Engineer: The starting design is an antibody Fv against a Bacteroides T9SS type A sorting domain-containing protein, possibly just one domain of it.

Target: MYYYHLQSYQTFNPAKGSTAINCYIPLETVNAYIQIYNTMGGMVLKLPIGTKGQNEIYVDTYKLPNGIYIYSLVTDGRLIDTKRMIIAN

Starting design: VH: QVQLQQSGAEVKKPGESLKISCEASGYTFTDYWIGWVRQMPGKGLEWMGIIYPGDSDTRYSPPFQGQVTITADRSITTAYLEWSSLKASDTAMYYCARTLIPLLPGFFAPWGQGTLVTVSS VL: DIQMTQSPDSLAVSLGERATINCESSQTLYSSSNDLNYLAWYQQKPGQPPKLLISWGDIRLSGVPDRFSGSGSGTSFTLTISSLQAEDVAVYYCQQAVTDPITFGQGTRLEIK

Predicted complex (target, then binder):
Amino acid sequence: MYYYHLQSYQTFNPAKGSTAINCYIPLETVNAYIQIYNTMGGMVLKLPIGTKGQNEIYVDTYKLPNGIYIYSLVTDGRLIDTKRMIIAN
Amino acid sequence: QVQLQQSGAEVKKPGESLKISCEASGYTFTDYWIGWVRQMPGKGLEWMGIIYPGDSDTRYSPPFQGQVTITADRSITTAYLEWSSLKASDTAMYYCARTLIPLLPGFFAPWGQGTLVTVSS
Amino acid sequence: DIQMTQSPDSLAVSLGERATINCESSQTLYSSSNDLNYLAWYQQKPGQPPKLLISWGDIRLSGVPDRFSGSGSGTSFTLTISSLQAEDVAVYYCQQAVTDPITFGQGTRLEIK
Repeated sequence: MYYYHLQSYQTFNPAKGSTAINCYIPLETVNAYIQIYNTMGGMVLKLPIGTKGQNEIYVDTYKLPNGIYIYSLVTDGRLIDTKRMIIAN
Repeated sequence: QVQLQQSGAEVKKPGESLKISCEASGYTFTDYWIGWVRQMPGKGLEWMGIIYPGDSDTRYSPPFQGQVTITADRSITTAYLEWSSLKASDTAMYYCARTLIPLLPGFFAPWGQGTLVTVSS
Repeated sequence: DIQMTQSPDSLAVSLGERATINCESSQTLYSSSNDLNYLAWYQQKPGQPPKLLISWGDIRLSGVPDRFSGSGSGTSFTLTISSLQAEDVAVYYCQQAVTDPITFGQGTRLEIK
């Protein structure tokens, strides 16, 4: 049985980026990505996840305008989960 | 710039075949679904079906299943809507539209300009 | 199938005034797993294709004036135009994206009073 956990939160550690995304990647997964979209549906970031199991992925968002974004966990070409996040630099 | 350019208006007789096109540009064609929406004169919007050009996964709304064929040609980044035998009741405006989010069938942006199909004897 | 019902079918609003359009779905459009509402609002001006205004119930697309806002959750949603402009004369549609077949509301015609 697989389960995925996808959440984001703001960080205040400049060395690690302004946003962190938590996810769990099953051991049998070959490819995993976090894909981040603006409100126009344009992909602004595509972040590979190289580690299986629990991940905390720091995202450098300071070059992105503040506002609402949609982000997705994609594994092995399948959309696993989609969530809303706020970028407030 | 993401654009969907549709083929021009058609005037046809009942029983004739027709294939109208939707040429996509400005994005990765195989990453997004393309849908077709009918708007009969003076009426609202009806979802006809949708195709994922990446693998040709195609889904139809029940009233249109078996009535039209939706296809895509990845080499020219074009989706098609086809009738083998038109009926007068097929008279309508036909829109293609891209889904907003890759992989996710759902909301539509942008839309093509529309193709007016008129079928009369 | 999820039935989408808009109210009113038409309305007339004076320039600069607030316009409110409601949309009801026969089933919930809210997903508790990701806290999203699978509801969109479209504007269609005469002779033009529909234009997506609001996604996910309340997210305005870039380039859409901030006088447009979406609200609601579950089965009841509202599109609000806070100060009507002449260019806002159109038919407005809501749309669910929860399940196939994708369905639209019947449309609401908005006119200047």

How does it sit?

Analyst: All structures and outcomes here are computed predictions, with no experimental check. Numbering runs sequentially along the heavy chain (HC) and light chain (LC).

HC CDR-H3 lays residues 100 to 104 across target Met40, Gly41, Tyr37, Val74 and Leu79, while HC Tyr32 hydrogen-bonds to the Gly41 backbone. LC CDR-L1 meets target Thr82 and Lys83. LC CDR-L2 covers target Thr39, Met40, Ile68 and Ile70, and its Asp58 forms a salt bridge with target Arg84.

Engineer: What does HC p.Leu104Asp, in CDR-H3, do?

Analyst: It ranks higher and becomes the current lead. Aspartate lies against target Leu79 just as leucine does. A carboxylate is no natural partner for that nonpolar side chain, so the contacts leave the gain unexplained.

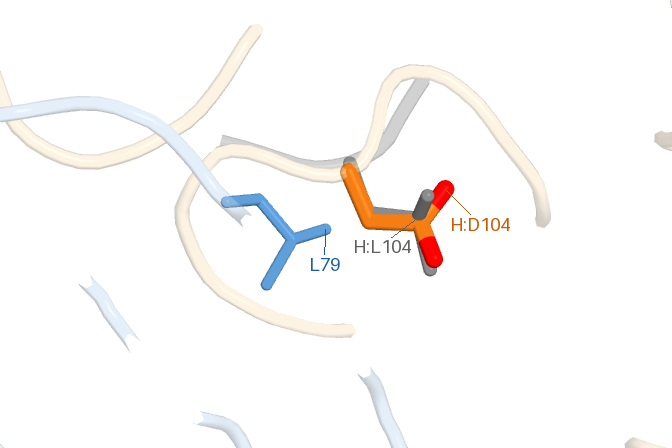
HC p.Leu104Asp beside target Leu79, with the old side chain gray, the new one orange and target residues blue. In every panel, a dashed line is a polar contact in that particular model; the text counts only contacts that most of the models share.

Engineer: And HC p.Leu100His, in the same loop?

Analyst: That ranks lower. Histidine keeps leucine's contacts with target Met40 and Gly41 and adds hydrogen bonds to the Thr39 and Gly41 backbone. LC Ser62 also gains a backbone bond to target Thr39. These may not repay the cost of burying a polar ring.

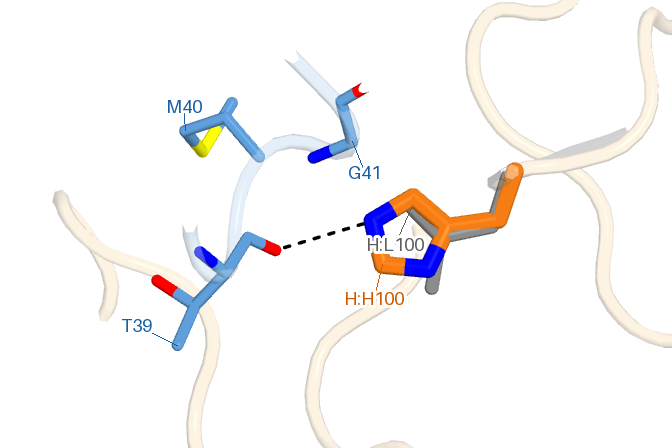
HC p.Leu100His with target Thr39, Met40 and Gly41.

Engineer: How about LC p.Asn34Leu in CDR-L1 with LC p.Trp56Tyr in CDR-L2?

Analyst: The pair ranks far worse, and the antibody has no reliable placement. In the current lead, LC Asn34 bonds to the target Thr82 backbone and touches Lys83, while LC Trp56 covers target Ile70 and Thr82. Leucine cannot make that bond and tyrosine offers less surface, but their effects cannot be separated.

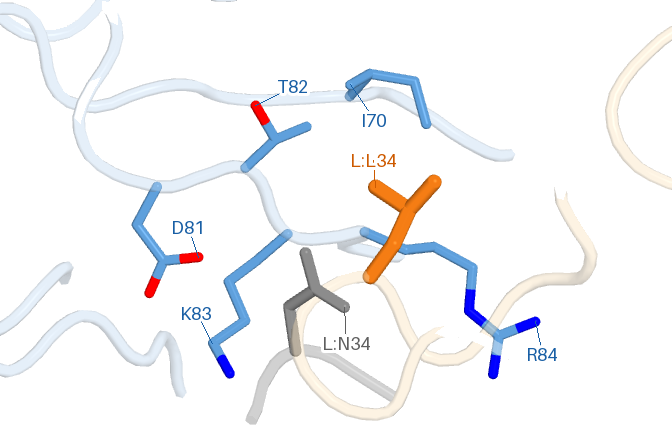
LC p.Asn34Leu with target Ile70 and Asp81 to Arg84.

Engineer: What about HC p.Asp104Thr with LC p.Leu61Ile?

Analyst: The calculation strongly disfavors them. Threonine still meets target Leu79, but isoleucine only grazes target Thr39 and Met40, where leucine rests against Met40. Branching nearer the backbone may spoil that fit, though the threonine could also contribute.

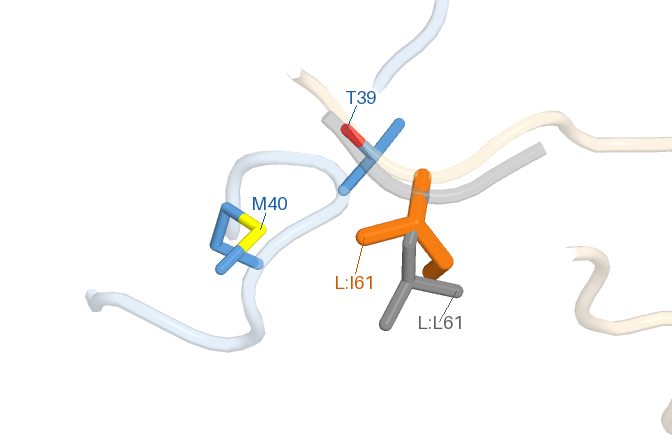
LC p.Leu61Ile with target Thr39 and Met40.

Engineer: Suppose CDR-L2 takes LC p.Asp58Asn and LC p.Arg60Lys.

Analyst: It ranks much lower, with no dependable binding mode. Neutral asparagine cannot keep the salt bridge to target Arg84, whereas LC Arg60 only brushes target Thr39. The lost charge is the likelier cause, although this trial does not isolate it.

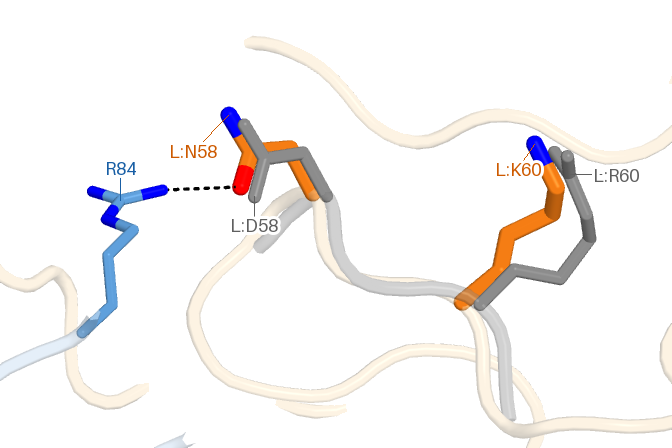
LC p.Asp58Asn and LC p.Arg60Lys with target Arg84.

Engineer: How do HC p.Pro102Ser and LC p.Ile59Val fare together?

Analyst: They rank worse. Serine trades proline's packing against target Tyr37 for a backbone hydrogen bond. The shorter valine keeps target Thr39 and Ile68 but misses Arg84. LC Ser62 gains its bond to target Thr39, yet HC Tyr32, HC Leu100 and LC Ser33 lose contact with target Gly41, Met40 and Lys83, respectively, suggesting a wider shift.

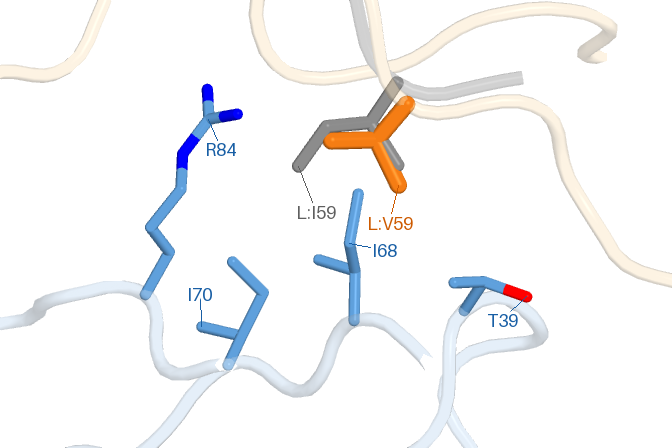
LC p.Ile59Val with target Thr39, Ile68, Ile70 and Arg84.

Engineer: And HC p.Leu103Ile with LC p.Trp56Asp?

Analyst: This is predicted to be strongly deleterious, leaving the placement uncertain. HC Leu103 normally rests on target Val74 and Leu79, and LC Trp56 on target Ile70 and Thr82. A small charged group seems poor cover for Ile70, though isoleucine's different shape may matter too.

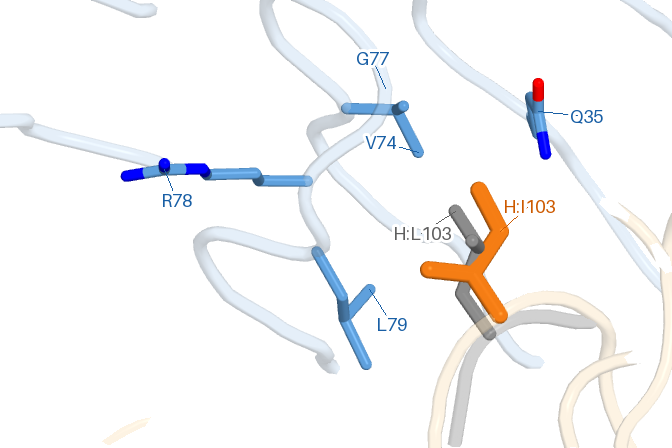
HC p.Leu103Ile laid onto the earlier design's pose, with target Gln35, Val74 and Gly77 to Leu79.

Engineer: What happens with HC p.Tyr32Leu, in CDR-H1, and LC p.Leu61Gly?

Analyst: They rank far lower, and no convincing complex emerges. Leucine has no side-chain donor for the target Gly41 backbone, and glycine has no side chain to set against target Met40. Either loss could be responsible.

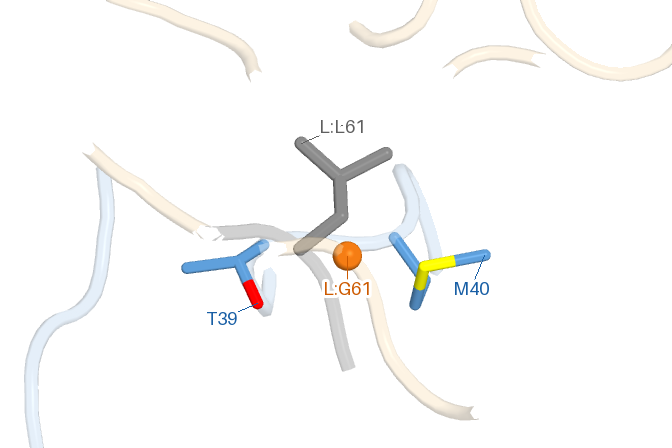
LC p.Leu61Gly with target Thr39 and Met40.

Engineer: What of HC p.Ile101Leu with LC p.Asn34Ser?

Analyst: The pair ranks better, and both enter the current lead. Leucine retains target Tyr37 and also reaches Gly41. Serine gives up asparagine's bond to the target Thr82 backbone and only skims Asp81 to Lys83. That bond is evidently dispensable here, and a closer fit of the leucine may help, but neither substitution can be credited alone.

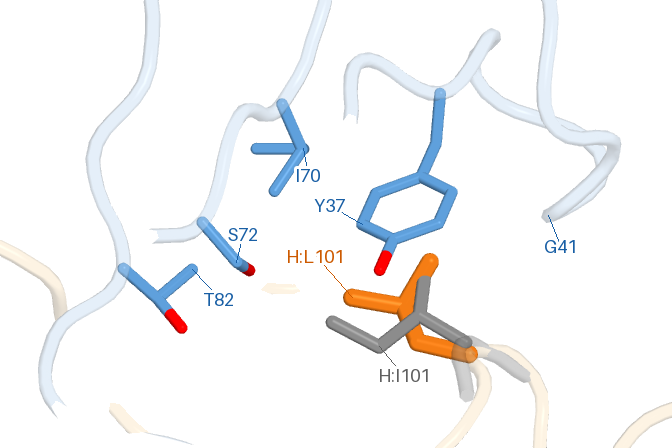
HC p.Ile101Leu with target Tyr37, Gly41, Ile70, Ser72 and Thr82.

Engineer: How does CDR-H3 take HC p.Leu100Phe with HC p.Leu103Pro?

Analyst: The design ranks much worse. Phenylalanine keeps target Met40 and Gly41, proline contacts target Leu79 instead of Val74, and LC Leu61 loses target Met40. The ring may crowd that site, or proline may reshape the loop.

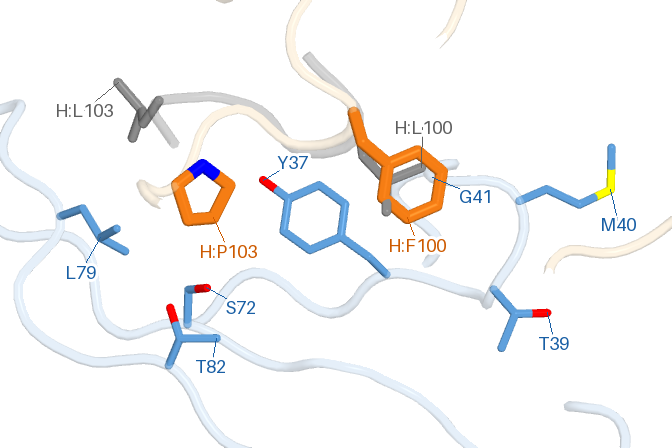
HC p.Leu100Phe and HC p.Leu103Pro with target Tyr37, Thr39 to Gly41, Ser72, Leu79 and Thr82.

Engineer: And LC p.Leu36Thr, in CDR-L1?

Analyst: It is heavily disfavored, and the calculation cannot place the antibody with confidence. In the current lead, this leucine spans target Thr82, Lys83 and Arg84. Threonine is probably too short and polar to cover that stretch of strand.

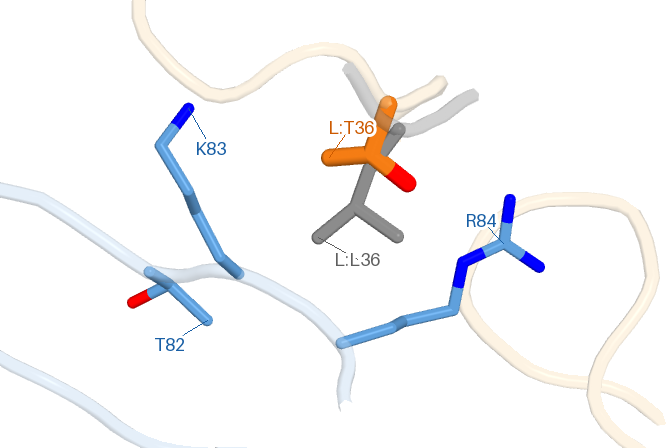
LC p.Leu36Thr with target Thr82, Lys83 and Arg84.

Engineer: What comes of HC p.Leu103Arg with LC p.Ser33Ala?

Analyst: They rank far lower, without a trustworthy pose. Arginine brings a long charged chain where leucine meets target Val74. LC Ser33 bonds to target Lys83 through backbone, which alanine could in principle retain, so arginine is the stronger suspect, though unproven.

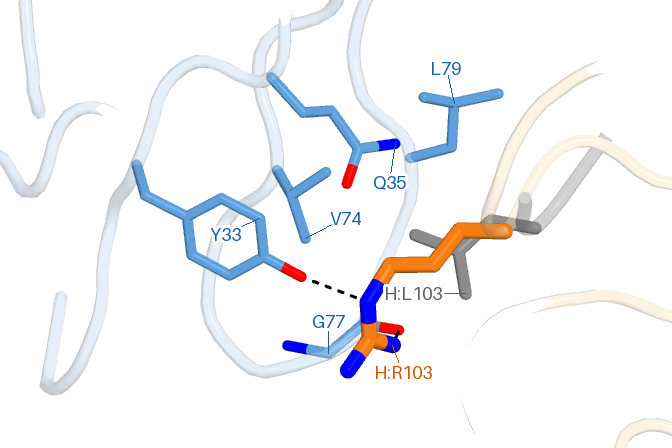
HC p.Leu103Arg with target Tyr33, Gln35, Val74, Gly77 and Leu79.

Engineer: How about HC p.Leu100Val with LC p.Ser34Lys?

Analyst: That is predicted to be highly deleterious, and the docking is uncertain. Valine shortens the side chain facing target Met40 and Gly41, while lysine replaces a lightly touching serine with a positive charge near target Lys83. Either might hurt.

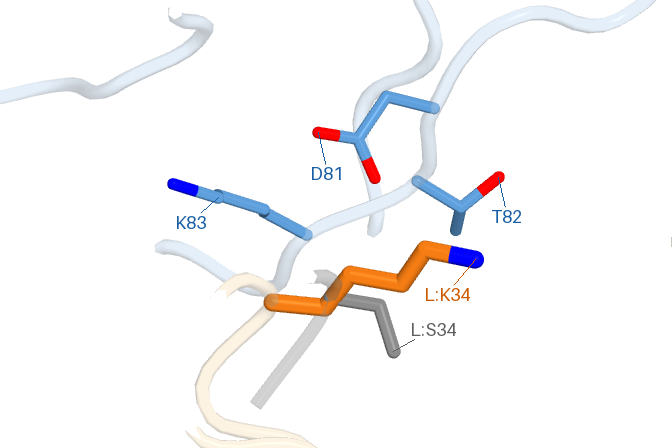
LC p.Ser34Lys with target Asp81, Thr82 and Lys83.

Engineer: And HC p.Leu100Val alone?

Analyst: It also ranks far worse, again with no reliable placement, so the lysine is not needed for the drop. Taken with the histidine and phenylalanine trials, this suggests that the surface at target Met40 and Gly41 suits leucine's particular length and shape.

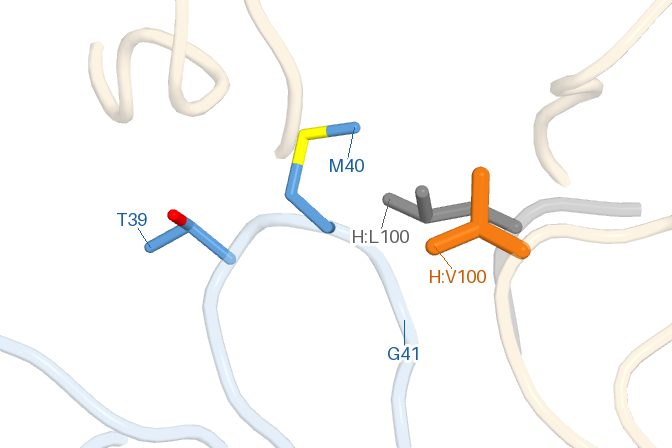
HC p.Leu100Val with target Thr39, Met40 and Gly41.

Engineer: What do LC p.Ser34Asn and LC p.Leu61Ala give?

Analyst: A lower rank. Asparagine restores the bond to the target Thr82 backbone, and LC Ser62 bonds to target Thr39. However, alanine hardly reaches target Met40, HC Leu101 loses target Gly41, and LC Leu36 loses target Lys83 and Arg84. The lost packing seems to outweigh the added bonds.

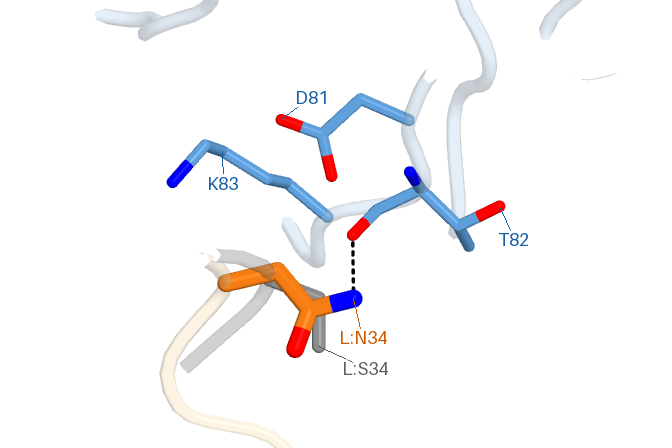
LC p.Ser34Asn with target Asp81, Thr82 and Lys83.

Engineer: What about LC p.Asp58Tyr?

Analyst: The calculation disfavors it strongly. Tyrosine touches target Ile68 and hydrogen-bonds to Arg84, but the salt bridge is gone, and LC Ile59 loses its hold on that arginine. As with asparagine, the inference is that a neutral group cannot replace the charge.

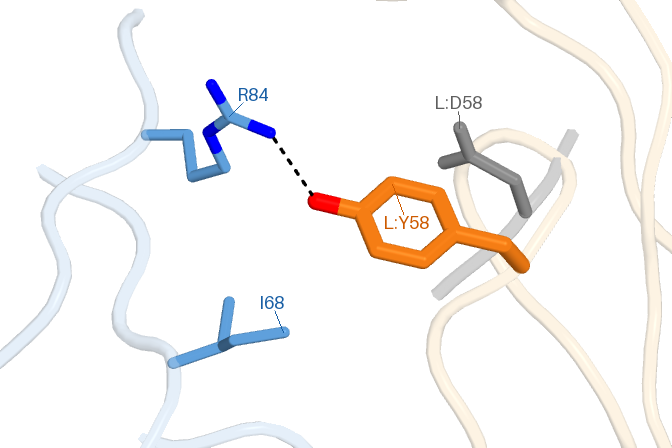
LC p.Asp58Tyr with target Ile68 and Arg84.

Engineer: And HC p.Tyr32Phe?

Analyst: It ranks much lower. Without the hydroxyl, the bond to the target Gly41 backbone disappears and the ring makes no lasting contact. HC Leu101 also loses that glycine. The hydrogen bond appears to anchor this part of the interface.

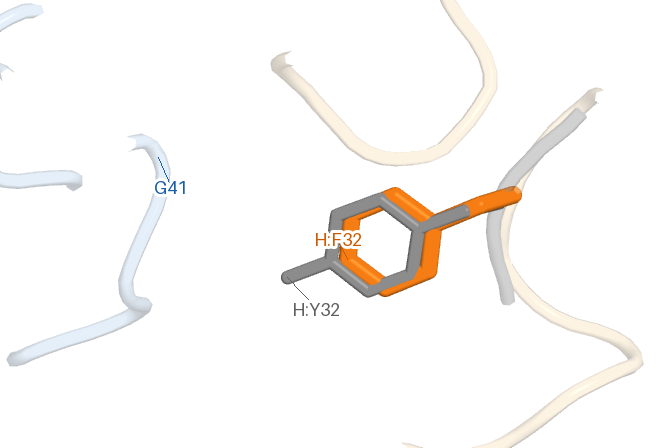
HC p.Tyr32Phe with target Gly41.

Engineer: How about HC p.Tyr32Arg with HC p.Ala109Phe, in CDR-H3?

Analyst: These rank higher and join the current lead. Arginine keeps the bond to the target Gly41 backbone, suggesting that a long donor matters more than a ring. Phenylalanine reaches target Met40, whereas alanine has no steady contact, and LC Ser62 gains a backbone bond to target Thr39. Fuller burial of the methionine plausibly helps, but neither substitution is isolated.

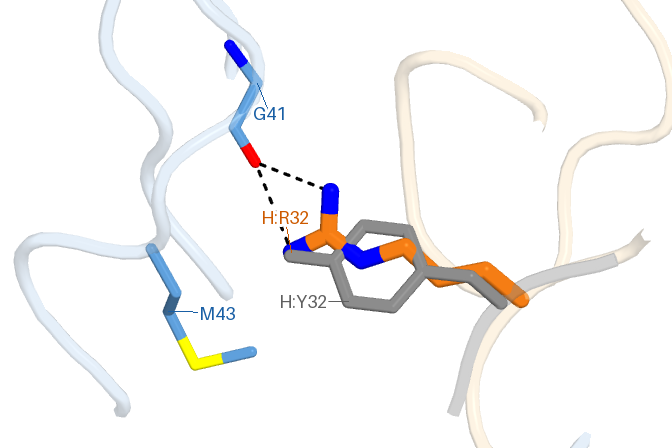
HC p.Tyr32Arg with target Gly41 and Met43.

Engineer: Which design is best overall?

Analyst: The one carrying HC p.Tyr32Arg, HC p.Ile101Leu, HC p.Leu104Asp, HC p.Ala109Phe and LC p.Asn34Ser. It ranks far above the start, with a confidently predicted interface.

Final design: VH: QVQLQQSGAEVKKPGESLKISCEASGYTFTDRWIGWVRQMPGKGLEWMGIIYPGDSDTRYSPPFQGQVTITADRSITTAYLEWSSLKASDTAMYYCARTLLPLDPGFFFPWGQGTLVTVSS VL: DIQMTQSPDSLAVSLGERATINCESSQTLYSSSSDLNYLAWYQQKPGQPPKLLISWGDIRLSGVPDRFSGSGSGTSFTLTISSLQAEDVAVYYCQQAVTDPITFGQGTRLEIK

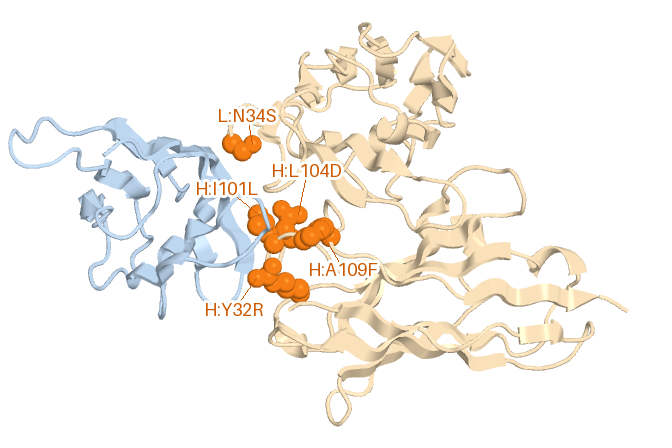
The final complex, with the target pale blue, the binder pale orange and side chains that differ from the start as orange spheres.

Engineer: So what does this target want from a binder?

Analyst: The predictions favor nonpolar cover around target Met40, from HC Leu100, HC Phe109 and LC Leu61, with a hydrogen-bond donor at HC 32 for the target Gly41 backbone. They favor a negative charge at LC 58 facing target Arg84, and leucine at LC 36 along target Thr82 to Arg84.

On evidence from paired substitutions only, they also favor HC Leu101 and Pro102 at target Tyr37, HC Leu103 at target Val74 and Leu79, LC Trp56 at target Ile70, and LC Ile59 at target Ile68. HC 104 does better as aspartate than leucine, for unclear reasons, and LC 34 can be a small serine.

They disfavor shortening or reshaping the leucines at HC 100, LC 36 and LC 61, removing the HC 32 donor, neutralizing LC Asp58, and giving up close packing for extra hydrogen bonds.